Substitutions in a Minibinder Against Ligilactobacillus dUTPase

The target is dUTPase from Ligilactobacillus.

Target sequence: MDFNRMLGLARQSAFPEMLPAKKITLDEKYSNLVVNVNLSLANLFTKIQAKASKAELLESYCRGMRDFFEMANFKEWAYIMLMTDEDLNQIGQKWKSDSFATVYLIIQQQINKCYFNRQPQALVHAWHMYLKLGLIDLDFDEQEIETQYMKMYDQN

Starting minibinder sequence: NARILRTLRELLEAFENVDPDDKEELERLLRRAERLLRAVRNDEVMSNITQDIIRAVEKILDMGDDDDAYQEKKEGIFAIVAALKYLIRKARNQ

Modelled complex:
């Protein structure tokens, strides 16, 4: 997967136009981006529980990836999201989770820890677990993730 | 490209150990990053990441001295360290 390109697309698409009537502080903007990650995670979990099609799960998963990237890009932490081929290979050696609910709770805990405790290391942990969720637990391959992600930006 | 790898590893160790408020050391590291940029100028990915590292150091140098600024400097250095680790892995795989 080309994480540099994917992060770049999220940055360009999230680039704010001037909002007309109400200014949001940088702190409130960041809070909203963190909320978006949690909402996307909850939406994906809801679809997993509803046994949605693989295509619906993949679409929801890629929206969650965008929200992770927007959070990291806003803090100028994009580089903590980058994975080498060796990093992805190590994820591919991990065993499947027994519980999607446990995976959800741990990822959400780490996102909130990143926000409340100002610990970017918690975002790295949440991101690695999110990648593992997709590649191992949901059985997506890298090519279909990248293809679906790029489709979100194909409206040009 | 053993020389580029040595430079990246030296920068990584230096940023891992720098005091976020040590402006003199951060300025020295900035000059070393600028030399790295010249060495990787023909590699679009490595040069873009190195330019972002340079901008991150410049931003830290421009911050104030209060406790909120100190925490923000630490977060910035963490991101610089992550970028250097990525550059090292990329240079080793080329």
């Amino acid at each position: 997967m080309d994480f540099n390109r994917m992060l770049g697309l999220a940055r360009q698409s999230a680039f704010p136009e001037m909002l007309p009537a109400k200014k949001i502080t940088l702190d409130e903007k960041y809070s909203n981006l963190v909320v978006n990650v949690n909402l996307s995670l909850a939406n994906l979990f809801t679809k997993i529980q509803a046994k949605a099609s693989k295509a619906e799960l993949l679409e929801s998963y890629c929206r969650g990836m965008r929200d992770f990237f927007e959070m990291a890009n806003f803090k100028e932490w994009a580089y903590i999201m980058l994975m080498t081929d060796e990093d992805l290979n190590q994820i591919g050696q991990k065993w499947k989770s027994d519980s999607f609910a446990t995976v959800y709770l741990i990822i959400q805990q780490q996102i909130n820890k990143c926000y409340f405790n100002r610990q970017p290391q918690a975002l790295v942990h949440a991101w690695h677990m999110y990648l593992k969720l997709g590649l191992i637990d949901l059985d997506f391959d890298e090519q279909e993730i990248e293809t679906q992600y790029m489709k979100m930006y194909d409206q040009n | 490209n053993a020389r580029i790898l040595r430079t990246l590893r030296e920068l990584l160790e230096a940023f891992e150990n720098v005091d976020p408020d040590d402006k003199e050391e951060l300025e020295r590291l900035l000059r070393r990053a600028e030399r790295l940029l010249r060495a990787v100028r023909n590699d679009e990915v490595m040069s873009n990441i190195t330019q972002d590292i340079i901008r991150a150091v410049e931003k830290i140098l421009d911050m104030g001295d209060d406790d909120d600024a100190y925490q923000e400097k630490k977060e910035g250095i963490f991101a610089i360290v992550a970028a250097l680790k990525y550059l090292i892995r990329k240079a080793r795989n080329q």

All structures and binding effects described here are predicted by computation, and none has been measured.

1. Per the model, p.Glu75Tyr probably impairs recognition of the target severely. In the starting design, which is the first reference, Glu75 of binder helix 4 forms salt bridges with target Lys75 and Arg118 and rests against target Trp77. The mutant yields no reliable model of the complex. A likely reason is that tyrosine, bulky and uncharged, cannot replace a carboxylate between basic side chains.

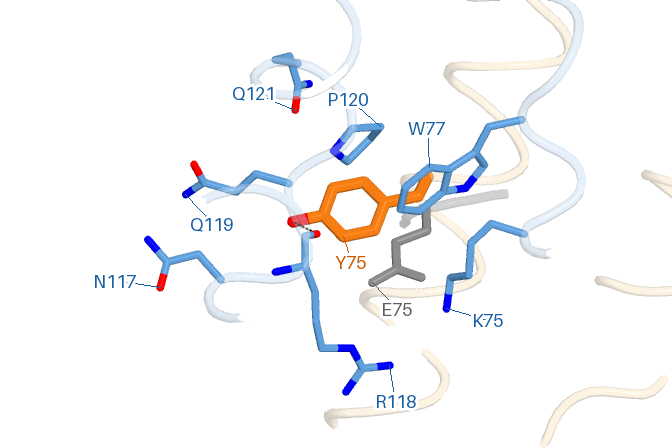
The p.Glu75Tyr site near target Lys75, Trp77 and Arg118, with the old side chain in gray, the new one in orange and target residues in blue. Here and below, any dashes link polar atoms that lie close in one sampled model; the description keeps to bonds found in a majority of the models.

2. When p.Glu75Ile with p.Arg89Ile is compared with the reference, the predicted binding advantage goes to the reference by a wide margin. The binder again gives up its acid at position 75, and it also loses Arg89, which lies against target Thr84 and pairs with target Asp87 farther along helix 4. No dependable binding mode emerges. Isoleucine can form neither ionic link, although the cost cannot be divided between the substitutions.

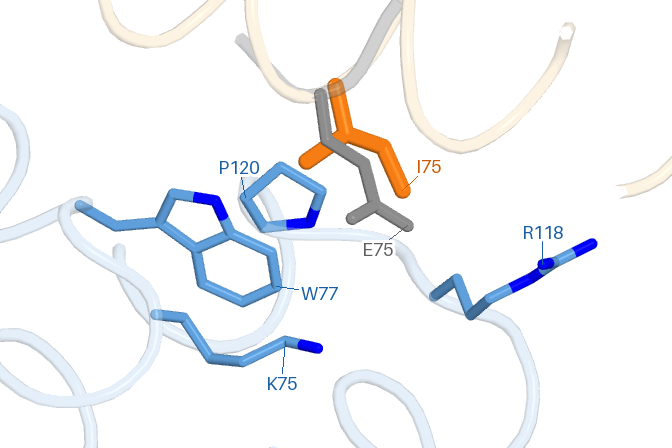
The p.Glu75Ile site with target Lys75, Trp77, Arg118 and Pro120.

3. If p.Glu72Gln with p.Ala83Arg is tested, the mutant is expected to come out far behind the reference. Both positions are in binder helix 4, where Glu72 only grazes target Arg118 and Ala83 sits against target Tyr79. The mutant cannot be placed on the target with confidence. Arginine may be too long for the space beside the tyrosine ring, and neutralizing Glu72 may weaken attraction to Arg118.

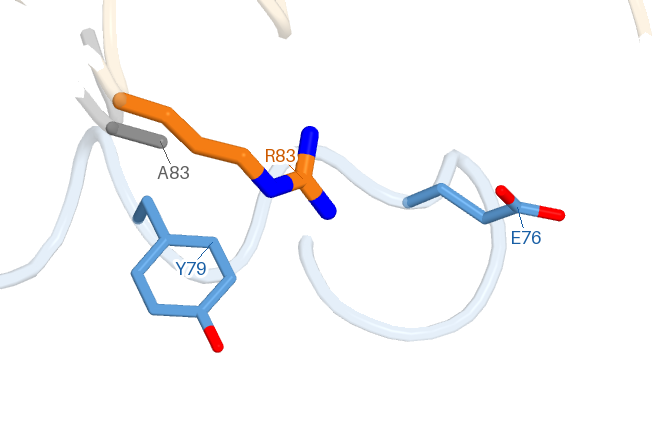
The p.Ala83Arg site with target Glu76 and Tyr79.

4. Incorporating p.Asp68Ser and p.Phe78Ile is predicted to reduce affinity. Binder Asp68, in helix 4, has only a marginal contact with target Arg118, whereas binder Phe78 nestles against target Ile80, Pro120, Gln121 and Val124. The mutant's position on the target is uncertain. Isoleucine is hydrophobic but may be too small to cover this patch as a broad ring does, and the lost charge at position 68 may also contribute.

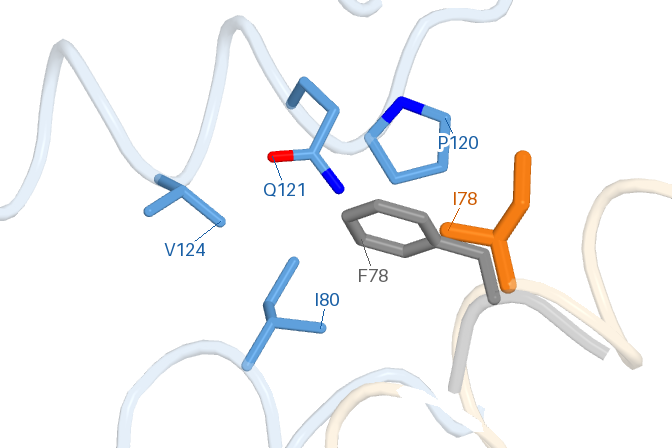
The p.Phe78Ile site with target Ile80, Pro120, Gln121 and Val124.

5. The computed affinity of the p.Gly76Leu mutant, set against the reference, comes out ahead. Gly76 of binder helix 4 has no lasting contact with the target, while leucine just reaches target Lys75 and Glu76. So light a contact may not explain the whole gain. Leucine also favors helical structure much more than glycine does, so it may steady the helix beside binder Glu75. This mutant becomes the reference.

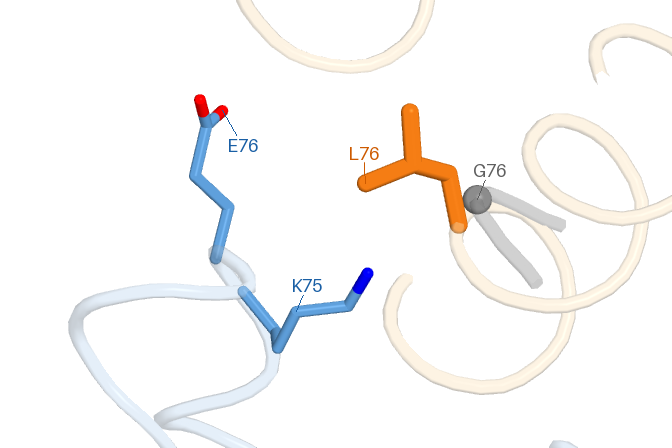
The p.Gly76Leu site with target Lys75 and Glu76.

6. Per the model, p.Glu10Gln probably leaves recognition of the target intact. Position 10 lies in binder helix 1, and neither the acid nor the amide engages the target consistently. Removing a charge away from the interface appears to matter little, and the reference is retained.

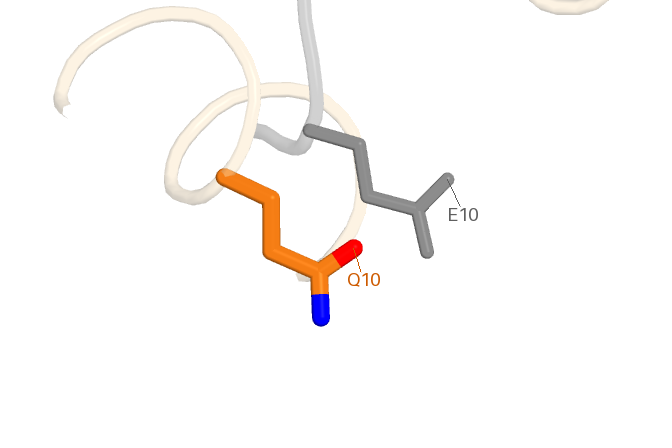
The p.Glu10Gln site, with no target residue near enough to be drawn.

7. For p.Ile49Val with p.Tyr86Trp versus the reference, the modelled binding advantage lies with the reference. Ile49 of binder helix 3 presses on target Leu82, but the shorter valine only brushes Leu82 and target Asn4. In binder helix 4, Tyr86 covers the target loop residues Leu82, Met83 and Thr84, of which tryptophan keeps only Leu82. Binder Phe78 also loses touch with target Val124. Looser packing plausibly accounts for the decline, but this mutant does not show which substitution is responsible.

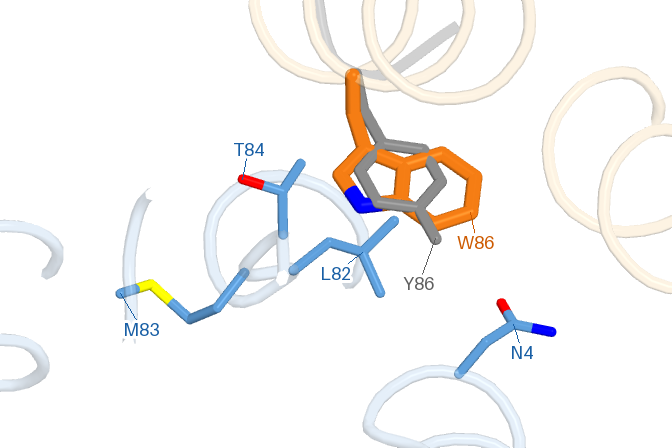
The p.Tyr86Trp site with target Asn4, Leu82, Met83 and Thr84.

8. Should p.Ala56Ile with p.Tyr86Trp be tested, the prediction is that it comes out far ahead of the reference. Ala56 of binder helix 3 makes no stable target contact, and isoleucine extends just to target Glu76. Binder Trp86 again packs against target Leu82 while giving up Met83 and Thr84, and binder Lys59 no longer packs against target Glu76. These contacts do not explain so large a gain. Since tryptophan appears in both this mutant and the previous one, its effect seems to depend on, or be outweighed by, the accompanying substitution. Both substitutions pass into the new reference.

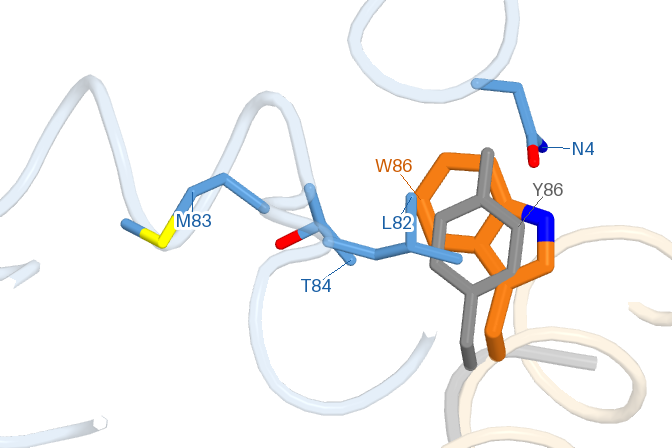
The p.Tyr86Trp site with target Leu82, Met83, Thr84 and Asn4.

9. Incorporating p.Ile49Val alone is expected to lower affinity. In the current reference, binder Ile49 lies against target Tyr79, and valine keeps that contact. Valine is shorter by a methylene group, so it may fill the space beside the ring less completely. The result suggests that this substitution also contributed to the loss in mutant 7. Isoleucine stays.

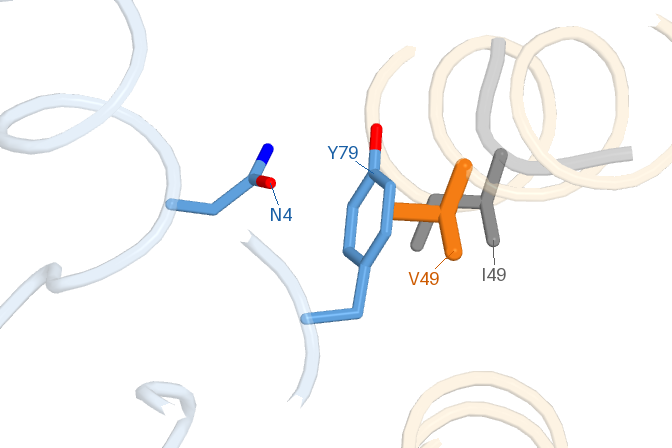
The p.Ile49Val site with target Asn4 and Tyr79.

10. The predicted affinity of the mutant carrying p.Arg55Ile and p.Asp68Lys falls behind that of the reference. Arg55 of binder helix 3 forms a salt bridge with target Glu76, which isoleucine abandons. Binder Asp68 pairs with target Arg118 in the reference, but lysine turns to target Asp27, and binder Glu72 ends up close to that like charge. Binder Gln71 loses its hydrogen bond to the backbone of target Arg118, and contacts around target Trp77 and Pro120 rearrange. The new ion pair apparently fails to repay these disruptions.

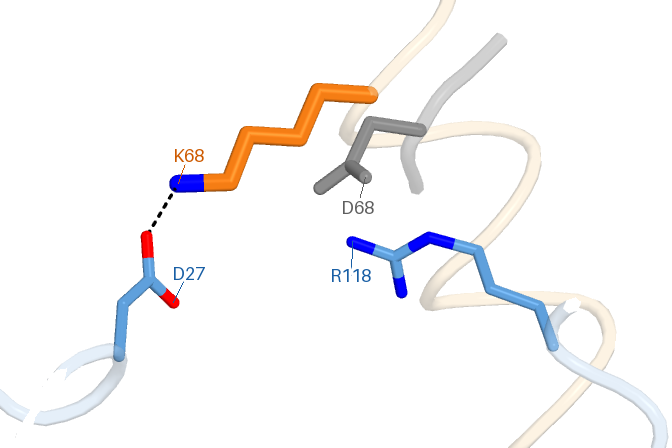
The p.Asp68Lys site with target Asp27 and Arg118.

11. Per the model, p.Asn48Gly probably leaves target recognition about as it is. Position 48 of binder helix 3 only skims target Tyr79 with either residue. Elsewhere, binder Glu75 gains a backbone hydrogen bond with target Trp77, and binder Trp86 bonds to the backbone of target Tyr79. Meanwhile, binder Gln71 loses its hydrogen bond to target Arg118, and packing on target Pro120 and Gln121 recedes. These changes may offset each other, and the reference stands.

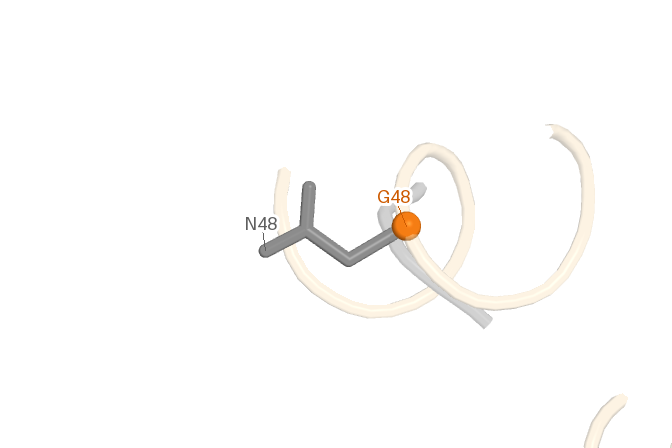
The p.Asn48Gly site, shown without target residues because none lies close enough.

12. Between the reference and a mutant with p.Ile49Val and p.Asn93Ala, computed binding favors the reference. Binder position 93, near the end of helix 4, stays clear of the target as either asparagine or alanine. Binder Val49 still meets target Tyr79. Because valine alone is unfavorable in this same background, its smaller side chain is the simplest explanation.

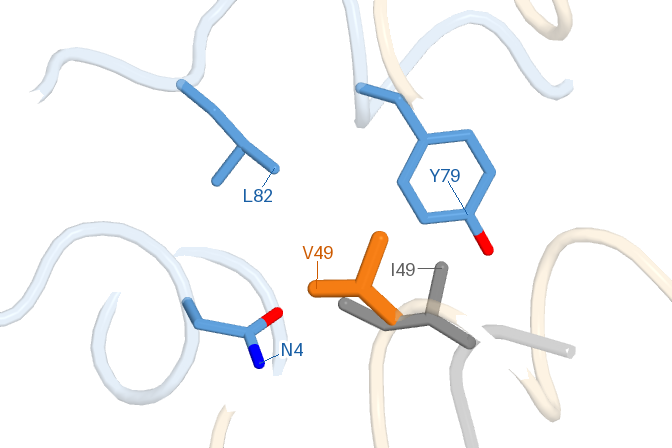
The p.Ile49Val site with target Asn4, Tyr79 and Leu82.

13. If p.Glu72Asp with p.Arg89Lys is tested, it should, by prediction, come out ahead of the reference. Both substitutions keep their charge while trimming a side chain in binder helix 4. Glu72 hardly reaches target Arg118, but aspartate forms a salt bridge with it, as binder Asp68 gives up its own bridge and binder Gln71 its hydrogen bond. Binder Lys89 preserves the pairing with target Asp87 but leaves target Thr84. Binder Glu75 trades packing on target Pro120 for a backbone hydrogen bond with target Trp77, binder Ala79 meets target Glu76, and binder Trp86 gains target Tyr79. The helix may be better seated, though neither substitution can be credited separately. This mutant becomes the reference.

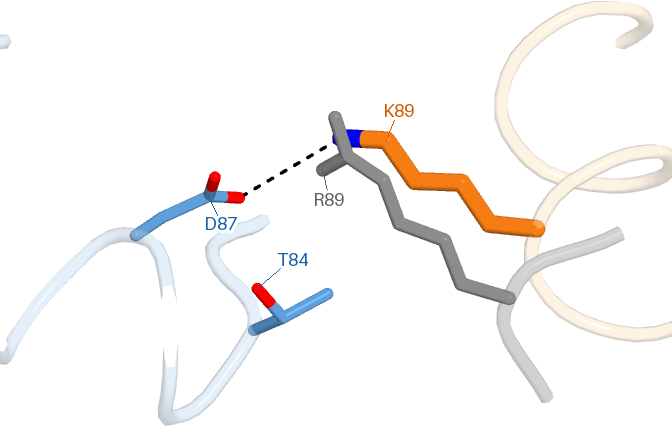
The p.Arg89Lys site with target Thr84 and Asp87.

14. Incorporating p.Ala83Lys and p.Trp86Leu is predicted to reduce affinity sharply. In the reference, binder Ala83 abuts target Tyr79, and binder Trp86 spreads across target Tyr79, Leu82, Met83 and Thr84. The mutant gives no trustworthy arrangement of the complex. Leucine offers much less surface than tryptophan, and lysine, like arginine in mutant 3, may crowd the tyrosine. Neither basic residue is tried alone at position 83, so crowding remains an inference.

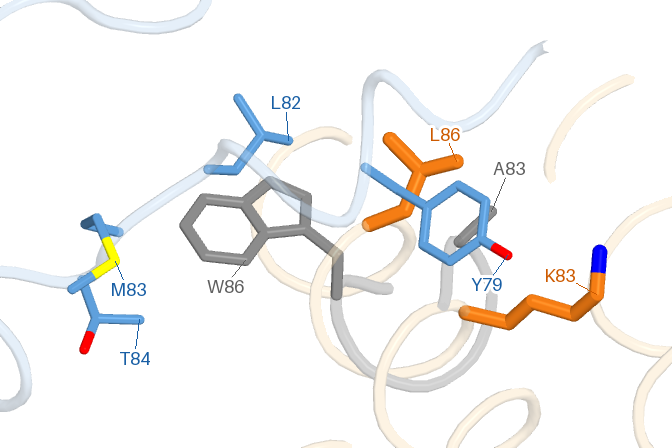
The p.Trp86Leu and p.Ala83Lys sites with target Tyr79, Leu82, Met83 and Thr84.

15. The modelled affinity of the mutant with p.Asp52Met and p.Asp68Gln comes out far behind the reference. Asp52 of binder helix 3 both packs against and hydrogen bonds to target Tyr79. Methionine touches target Glu76, Trp77 and Tyr79 but loses that bond, while binder position 68 remains at the fringe of target Arg118. The binder shifts on the target, gaining packing through its Val45, Asn48 and Ile56. However, binder Arg55 parts from target Glu76, binder Gln71 leaves target Arg118, and binder Glu75 loses its backbone bond with target Trp77. Extra nonpolar contact seems a poor exchange for polar links that hold the binder in register.

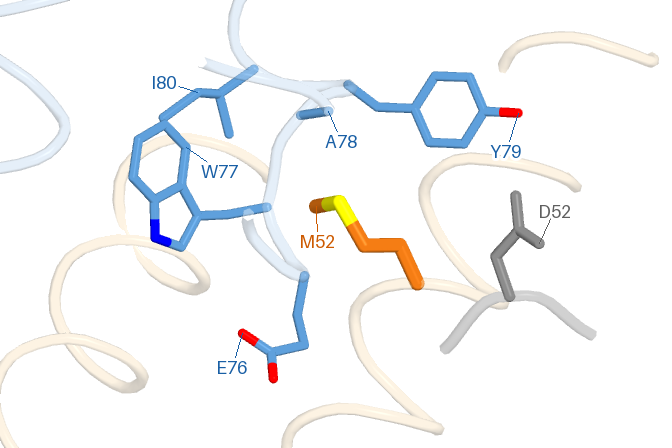
The p.Asp52Met site with target Glu76, Trp77, Tyr79 and Ile80.

16. Per the model, p.Ala2Arg with p.Glu10Gln probably preserves recognition of the target at about the same level. Both positions belong to binder helix 1 and make no persistent target contact before or after substitution. As in mutant 6, a change of charge here seems to have little consequence, and the reference is kept.

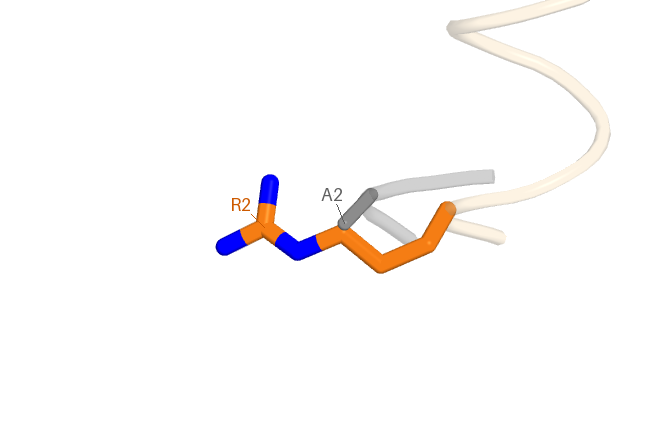
The p.Ala2Arg site, with no target residue in range to be drawn.

The best design overall is mutant 13, which carries p.Ala56Ile, p.Glu72Asp, p.Gly76Leu, p.Tyr86Trp and p.Arg89Lys. It is predicted to bind far better than the starting design, and its interface is modelled with confidence.

Final minibinder sequence: NARILRTLRELLEAFENVDPDDKEELERLLRRAERLLRAVRNDEVMSNITQDIIRIVEKILDMGDDDDAYQDKKELIFAIVAALKWLIKKARNQ

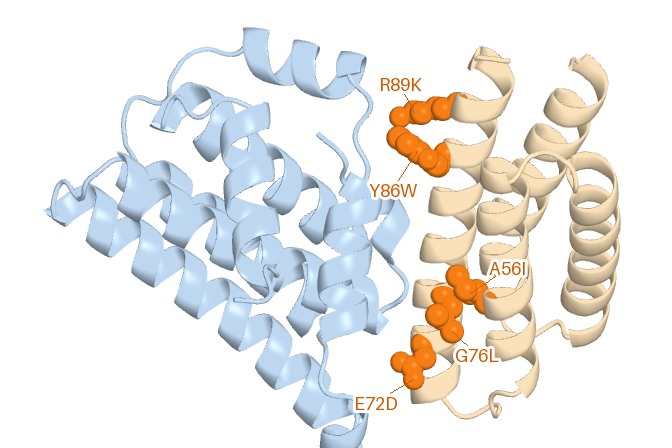
The final complex, with the target in pale blue, the binder in pale orange and side chains that differ from the start as orange spheres.

For this target, the predictions favor a binder that combines close packing with matched charges along helices 3 and 4. On the binder, they favor acids at 75 and 72 facing the target's Lys75 and Arg118 region, basic residues at 55 and 59 facing target Glu76, and a basic residue at 89 facing target Asp87. Target Tyr79 is best served by binder isoleucine at 49, a hydrogen-bonding aspartate at 52 and a small residue at 83. Aromatic binder side chains suit position 78, against target Trp77, Ile80, Pro120 and Gln121, and position 86, against target Tyr79 and the loop from Leu82 to Thr84. Binder Leu76 and Ile56 add packing beside target Glu76, although only the leucine is assessed on its own.

The clearest changes to avoid in the binder are replacing Glu75 with an uncharged, bulky residue and shortening Ile49. Evidence from paired substitutions also argues against long basic side chains at 83, smaller aliphatic ones at 78 or 86, and removing the charge at 52, 55 or 68. The changes tried at binder positions 2, 10 and 48 make little predicted difference.